Student: How can a small protein grip a site that mixes greasy side chains, charged arginines and a strand's backbone hydrogen-bonding groups? The target is an FAD binding domain-containing protein from Actinomycetes, possibly just one domain of it, and the minibinder has 78 residues.

Target: GDLPPALLALEATVLLVSVRGEREVPLADYFTGYRETVREPDELIRAVRVPLPSPPLVAFHKVAKRRFDDISGVAIGFALDVVDGTVRRPRIGLGGVAATPIRAVATEAALEGRPWNEETVAAAAAVLREEGTPIDDMRASAAYRSAMLGNALLRFAWEAEVPDE

Starting binder: MAEFEFEDDDDVRVVEFDPDPDDLEAHLEVAFDDDGDPIYYVTVFVGGLVAVFQVDPDNPEEQLFDIAAEALEELSSR

Predicted complex (target, then binder):
């Protein structure tokens, strides 16, 4: 199992402890590469903390191929606020689209401060399709994953009743 | 309150970590049975509630993240 993107979307932190003491690391900074983290060999993960309250609009999706005999799914967490029709503090966590779990920082930037409407969502979905690192030996699968990412954002907006106009 | 015991055969150290009452926290904890063998569990604190889950010692870090995410999703869904 991959790290749940929900924890990334809600800005979780990890408490690391050792005989030398403790340190708290944002989960977004915890993974540094494939099977690599900031955890030193003599450290243990003691806790995960998630700040509450959560943003008012959240959704967590796991998107898999229609056939389930292939472990090639994408996992996505969305969290944001809408204040006076404007997107605030968008956070999007992604799994299955890069060597590490990642935040979709380009898509977050495309949403921040924009009107919460169909045009903004469509533009952000186009950005989201480009997030992550496609695998060359899985080009068809990479294109499918890109489409799944964009469609997940469109679905999130539809379920949150974003205005059509 | 839950206490964290750092597992080290030469030097057992107790590290206390008080949860923030306003946040969701999932703690990876260890206790020892009568034979001295470790038992790992995850304790979730949220909204004044406490839930405890015994976990497989082979991959406690992954289970910590999974349990934290499940608790978060349950809280969000109502």
């Amino acid at each position: 199992g991959d790290l749940p993107p929900a924890l990334l979307a809600l800005e979780a932190t990890v408490l690391l402890v050792s005989v030398r003491g403790e340190r708290e690391v944002p989960l977004a900074d915890y993974f540094t590469g494939y099977r690599e983290t900031v955890r030193e060999p003599d450290e243990l993960i003691r806790a995960v903390r998630v700040p509450l309250p959560s943003p008012p609009l959240v959704a967590f999706h796991k998107v898999a191929k229609r056939r389930f005999d292939d472990i090639s799914g994408v996992a996505i967490g969305f969290a944001l606020d809408v204040v006076d029709g404007t997107v605030r503090r968008p956070r999007i966590g992604l799994g299955g689209v890069a060597a590490t779990p990642i935040r979709a920082v380009a898509t977050e930037a495309a949403l921040e401060g924009r009107p919460w409407n169909e045009e903004t969502v469509a533009a952000a979905a186009a950005v989201l399709r480009e997030e992550g690192t496609p695998i060359d030996d899985m080009r068809a699968s990479a294109a499918y994953r890109s489409a799944m990412l964009g469609n997940a954002l469109l679905r999130f907006a539809w379920e949150a009743e974003v205005p059509d106009e | 309150m839950a206490e964290f015991e750092f597992e080290d055969d030469d030097d057992v150290r107790v590290v206390e970590f008080d949860p923030d009452p306003d946040d969701l926290e999932a703690h990876l904890e260890v206790a020892f049975d009568d034979d001295g063998d470790p038992i790992y569990y995850v304790t979730v604190f949220v909204g004044g509630l406490v839930a405890v889950f015994q976990v497989d010692p082979d991959n406690p870090e992954e289970q910590l993240f999974d349990i934290a995410a499940e608790a978060l999703e349950e809280l969000s869904s109502r």

Tutor: It must cover the nonpolar surface without stranding polar groups. Every structure and binding effect we discuss is computed, not measured. Initially, binder Leu24, Ala26 and Leu28 pair through their backbones with target Val50, Val48 and Arg46. A binder helix lays Phe65 and Leu72 against the hydrophobic surface alongside. Each design is compared with the parent sequence, the best so far, and replaces it only by coming out ahead.

Student: What comes of changing binder phenylalanine 4 to glutamate and glutamate 73 to arginine?

Tutor: The pair is predicted to be tolerated, without gain. Loop position 4 has no steady target contact either way. On the binder's helix, Glu73 rests against target Phe60, which the arginine only grazes.

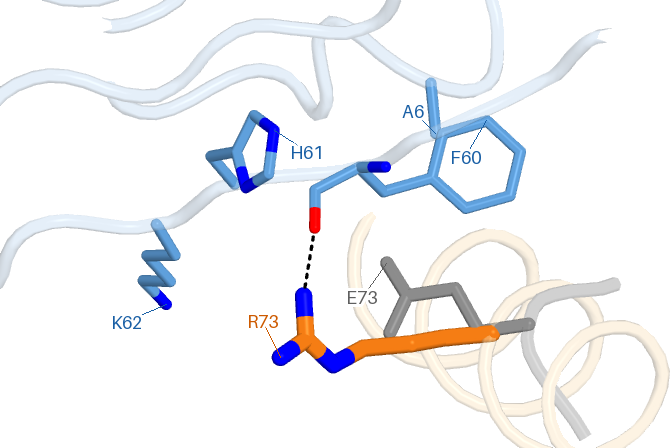
Glutamate 73 to arginine near target Ala6, Phe60, His61 and Lys62, with the old side chain gray, the new one orange and target residues blue. In every panel, a dashed line is a polar contact in that particular model; the text counts only contacts that most of the models share.

Student: And leucine 28 to tyrosine?

Tutor: It comes out level in the prediction. The backbone pairing with target Arg46 persists, with added hydrogen bonding to that residue. Binder Glu61 and Phe65 also reach target Tyr30 and Pro4, respectively, to no net benefit.

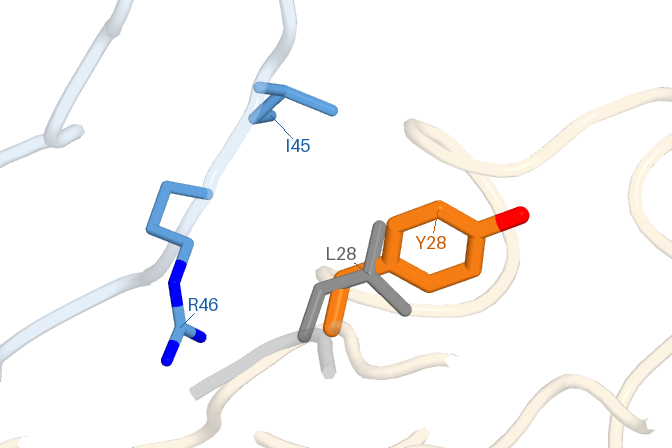
Leucine 28 to tyrosine, with target Ile45 and Arg46.

Student: What about leucine 75 to phenylalanine?

Tutor: The score is about the same. Either helix side chain lies against target Leu52, so a ring seems to offer little that leucine lacks. Binder Glu61 again meets target Tyr30.

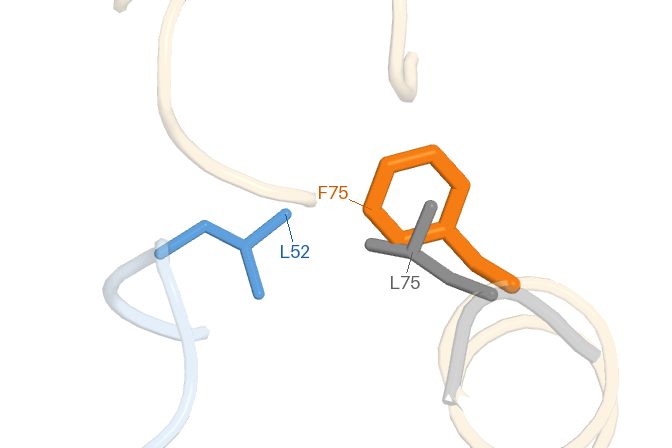
Leucine 75 to phenylalanine, with target Leu52.

Student: Phenylalanine 6 to arginine?

Tutor: No real change is expected. Neither residue holds a contact with the target from this binder loop, which probably explains the indifference to charge.

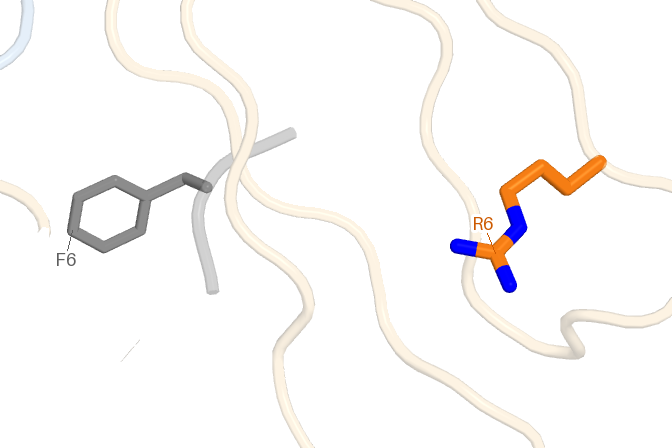
Phenylalanine 6 to arginine, with the old binder laid onto the new pose and no target residue near enough to draw.

Student: How does histidine 27 to methionine fare?

Tutor: It is predicted to be neutral. This strand histidine hydrogen-bonds to target Arg46 and touches both it and Ala47; methionine keeps only Ala47. The pose shifts, and binder Phe17 and Glu25 lose their packing against target Leu15 and Arg49. The histidine's hydrogen bond appears dispensable.

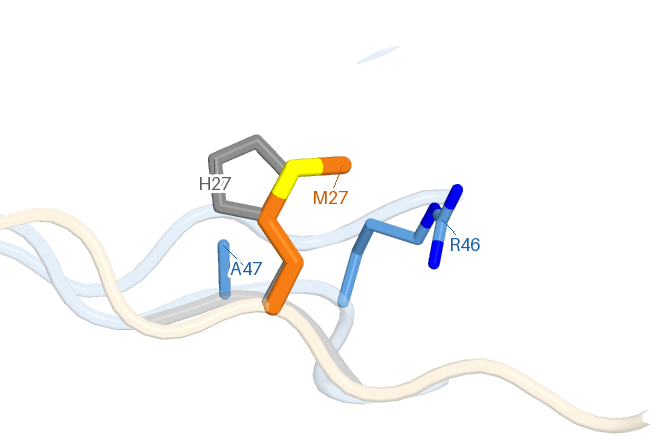
Histidine 27 to methionine, with target Arg46 and Ala47.

Student: Suppose we change glutamate 25 to lysine and leucine 72 to lysine.

Tutor: That design falls far behind in the prediction, with no reliable placement on the target. Glu25 had a salt bridge to target Arg49, which lysine could repel. Leu72 sat against target Ala6, Leu10 and Val50, an awkward place to bury charge. Either mutation, or both, could be responsible.

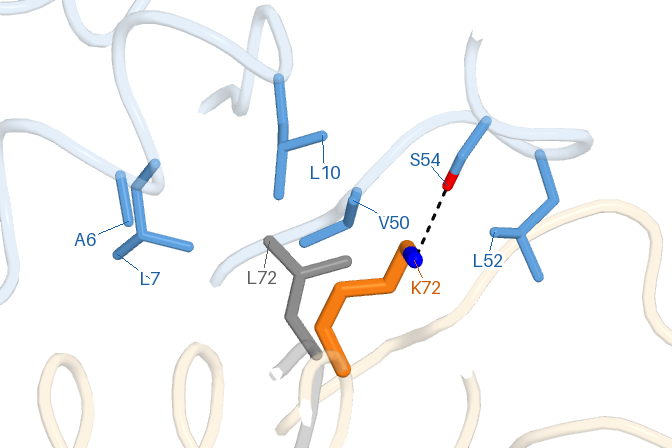
Leucine 72 to lysine, with target Ala6, Leu7, Leu10, Val50, Leu52 and Ser54.

Student: What does leucine 24 to proline do?

Tutor: It is predicted to be severely damaging, and the binding arrangement becomes uncertain. Leu24 pairs with target Val50's backbone while its side chain covers Val50 and Leu52. Proline lacks both the backbone NH and leucine's reach, so pairing and packing could each suffer.

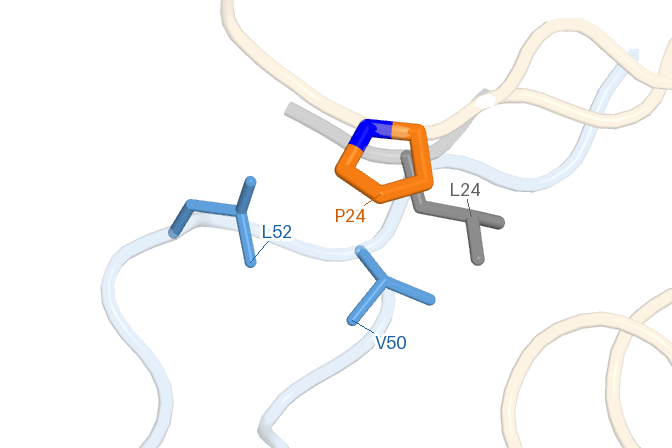
Leucine 24 to proline, with target Val50 and Leu52.

Student: And aspartate 20 to asparagine?

Tutor: The prediction hardly moves. This loop aspartate only brushes target Arg49, and asparagine makes no lasting contact, so the charge seems to contribute little here.

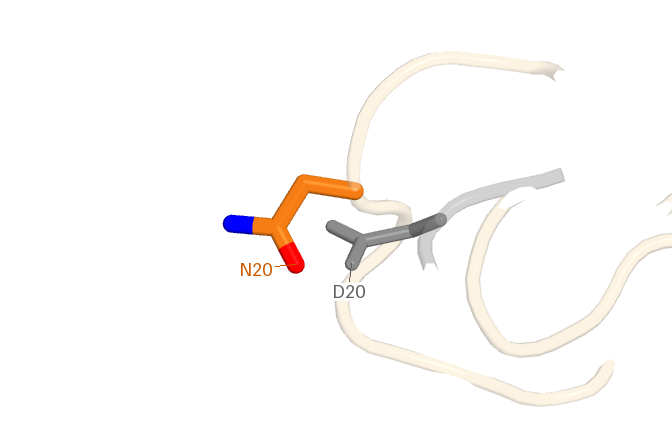
Aspartate 20 to asparagine, with the old binder laid onto the new pose and no target residue in range.

Student: What about leucine 24 to valine?

Tutor: It is far inferior by the score, with no trustworthy pose. Valine has a backbone NH and generally suits strands, so proline's missing NH is unlikely to be the whole story. Leucine's length and shape against target Val50 and Leu52 probably matter.

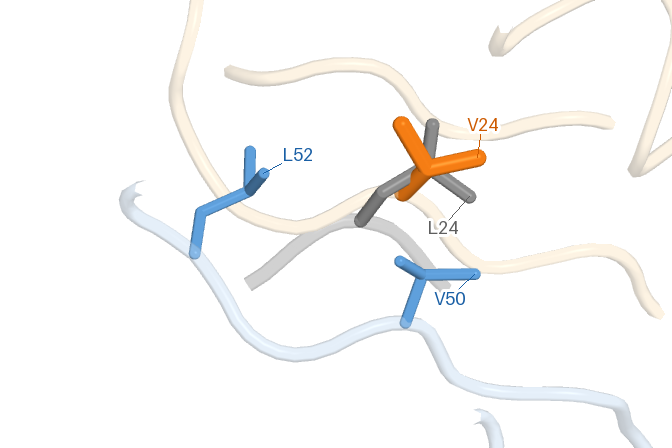
Leucine 24 to valine, with target Val50 and Leu52.

Student: Aspartate 23 to glutamate?

Tutor: This one ties with the parent sequence in the prediction. The strand residue still touches target Arg49 and Val50, but gives up Pro51, the Arg49 salt bridge and a hydrogen bond to Leu52's backbone. Binder Phe17 also leaves target Leu15. Binder Asp22 now pairs with target Leu52's backbone, perhaps compensating.

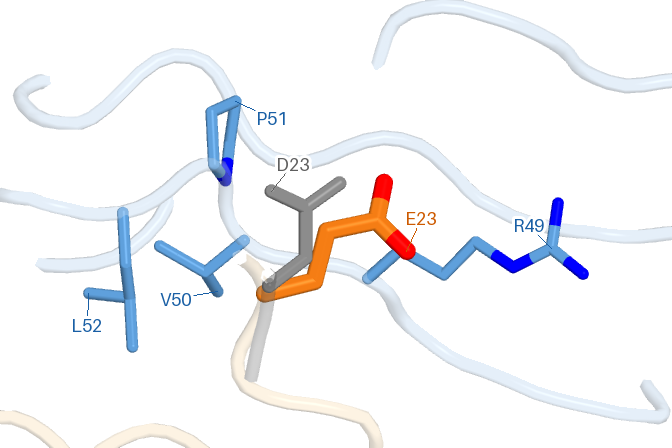
Aspartate 23 to glutamate, with target Arg49, Val50, Pro51 and Leu52.

Student: How about alanine 26 to asparagine?

Tutor: It is expected to hurt, and no dependable pose emerges. Ala26 pairs with target Val48 in the middle of the binder's strand. A larger, polar side chain may fit poorly there and unsettle that pairing.

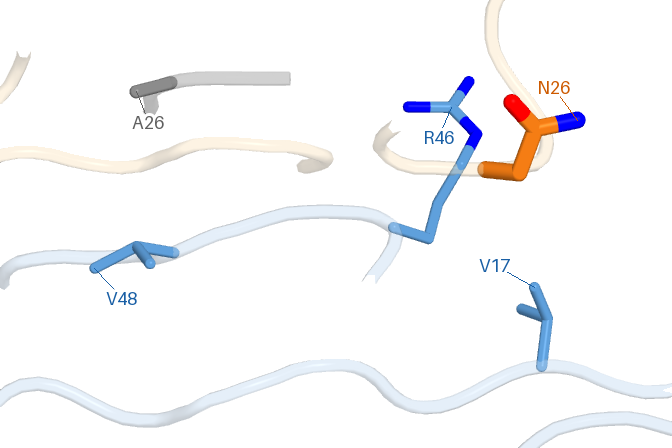
Alanine 26 to asparagine, with the variant laid onto the earlier design's pose beside target Val17, Arg46 and Val48.

Student: And alanine 68 to tryptophan?

Tutor: The prediction puts it far behind, unable to place the binder with confidence. This helix alanine lightly touches target Leu7 and Val48. The gap is presumably too small for an indole ring, however hydrophobic.

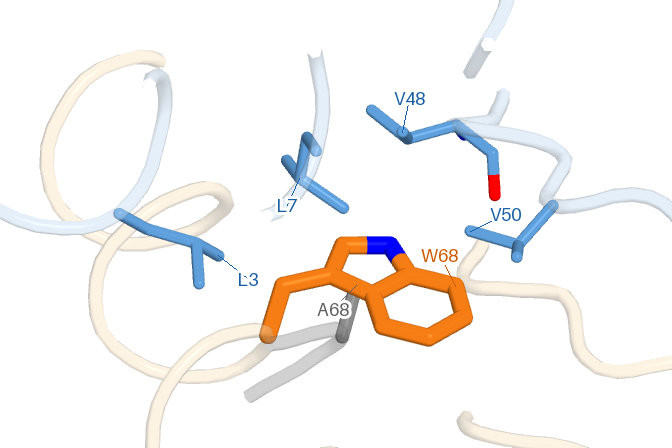
Alanine 68 to tryptophan, with target Leu3, Leu7, Val48 and Val50.

Student: What happens with leucine 24 to glycine plus alanine 69 to leucine?

Tutor: Together they are expected to hurt badly, leaving the pose unresolved. Glycine removes the side chain covering target Val50 and Leu52, while leucine adds bulk where Ala69 meets target Leu7. Earlier results make position 24 suspect, but this design cannot separate the effects.

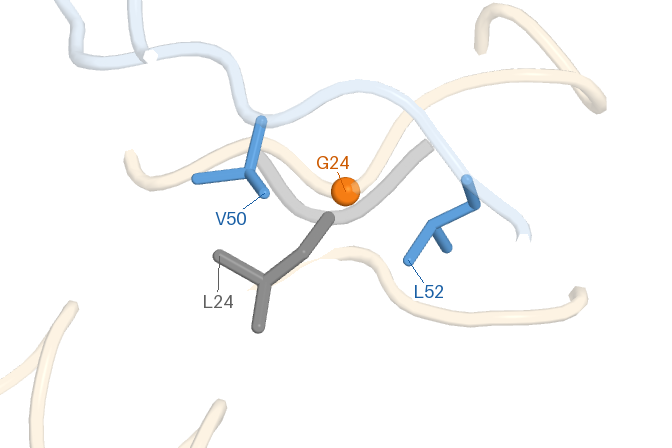
Leucine 24 to glycine, with target Val50 and Leu52.

Student: Phenylalanine 4 to aspartate?

Tutor: It is predicted to make little difference. Like phenylalanine and glutamate, aspartate finds no stable target partner from this loop.

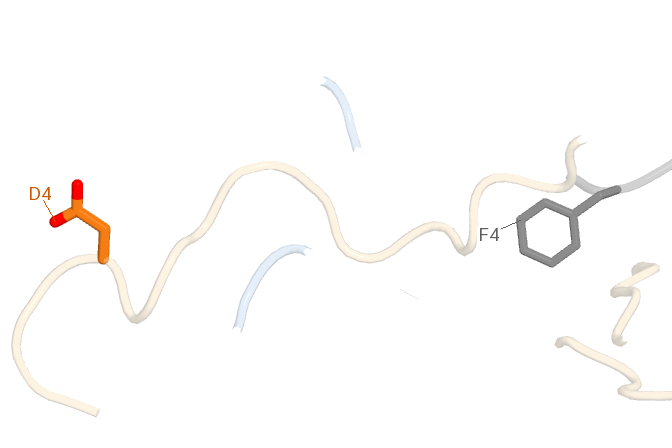
Phenylalanine 4 to aspartate, with the old binder laid onto the new pose and no target residue close enough to show.

Student: What about alanine 69 to glutamate?

Tutor: It comes out ahead in the prediction and joins the parent sequence. Alanine touched only target Leu7; glutamate lies along Pro4, Pro5, Ala6 and Leu7 and hydrogen-bonds to the backbones of Ala6 and Leu7. A target helix begins there, so the carboxylate probably caps its free NH groups. Elsewhere, binder Asp66 meets target Gly1, and binder Phe17 leaves target Leu15.

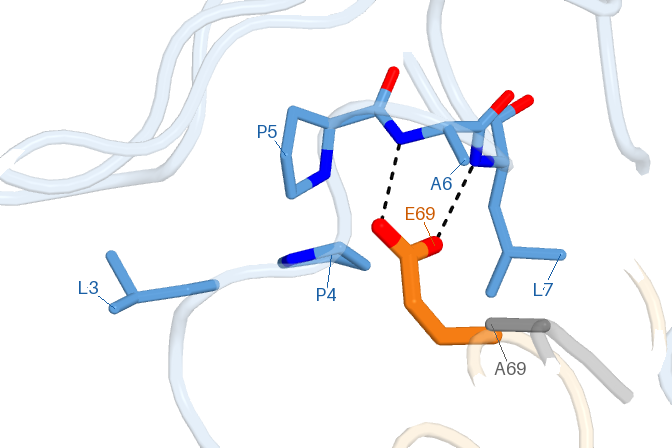
Alanine 69 to glutamate, with target Leu3, Pro4, Pro5, Ala6 and Leu7.

Student: And serine 76 to leucine?

Tutor: That is predicted to be advantageous, so it is carried forward alongside Glu69. From the binder's helix, serine touched only target Phe60. Leucine also reaches target Leu10 and Ser54, plausibly burying more nonpolar surface.

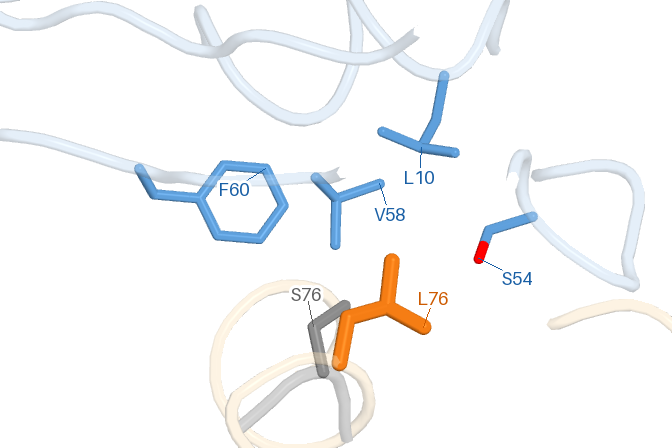
Serine 76 to leucine, with target Leu10, Ser54, Val58 and Phe60.

Student: How do aspartate 23 to tyrosine and leucine 72 to valine fare?

Tutor: The pair is superior by the score, and both are kept. Tyrosine still lies against target Arg49, Val50 and Pro51, without aspartate's salt bridge to Arg49 or hydrogen bond to Leu52. Binder Asp22 now pairs with target Leu52's backbone, and binder Glu25 gains a salt bridge to Arg49. Valine retains target Leu7, Leu10 and Val50 but loses Ala6. The contacts don't show which mutation brings the gain.

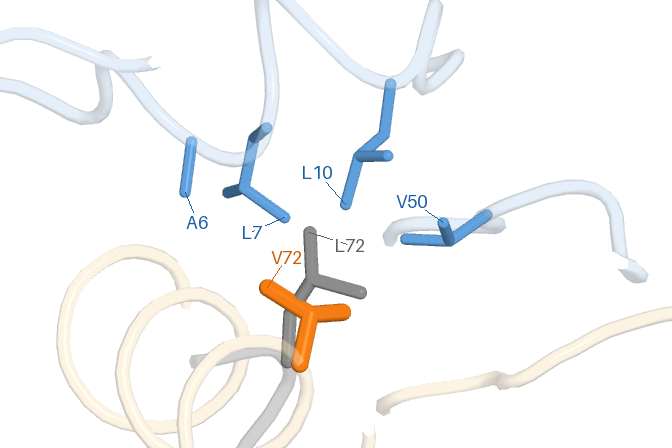
Leucine 72 to valine, with target Ala6, Leu7, Leu10 and Val50.

Student: Which design is best overall?

Tutor: That last one, carrying Tyr23, Glu69, Val72 and Leu76. It comes out far ahead of the start in the prediction, with a confidently modelled interface.

Final binder: MAEFEFEDDDDVRVVEFDPDPDYLEAHLEVAFDDDGDPIYYVTVFVGGLVAVFQVDPDNPEEQLFDIAEEAVEELLSR

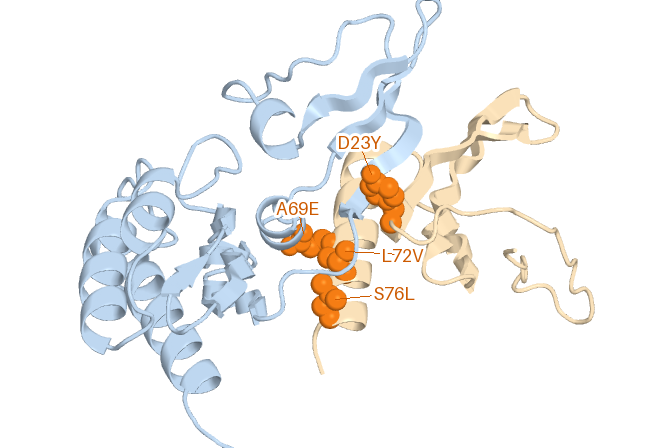
The whole final complex, with the target pale blue, the binder pale orange and side chains that differ from the start as orange spheres.

Student: So what does this target want from a binder?

Tutor: The predictions favor a strand paired with the target's backbone at Arg46, Val48 and Val50, with leucine at binder position 24 and alanine at 26. Binder Glu25 and Asp20 finish in salt bridges with target Arg49, while position 23 need not be acidic.

On the binder's helix, they favor a small residue at 68, glutamate at 69 for the backbone of target Ala6 and Leu7, and nonpolar side chains at 72 and 76 around target Leu10. Binder Phe65 covers target Val14, Leu27, Tyr30, Ile45 and Val48, though no mutation tests its importance. Binder positions 4, 6, 27, 28 and 75 accept the substitutions tried.

The predictions argue against proline, valine and probably glycine at binder position 24, asparagine at 26, tryptophan at 68, and lysines at 25 and 72 together.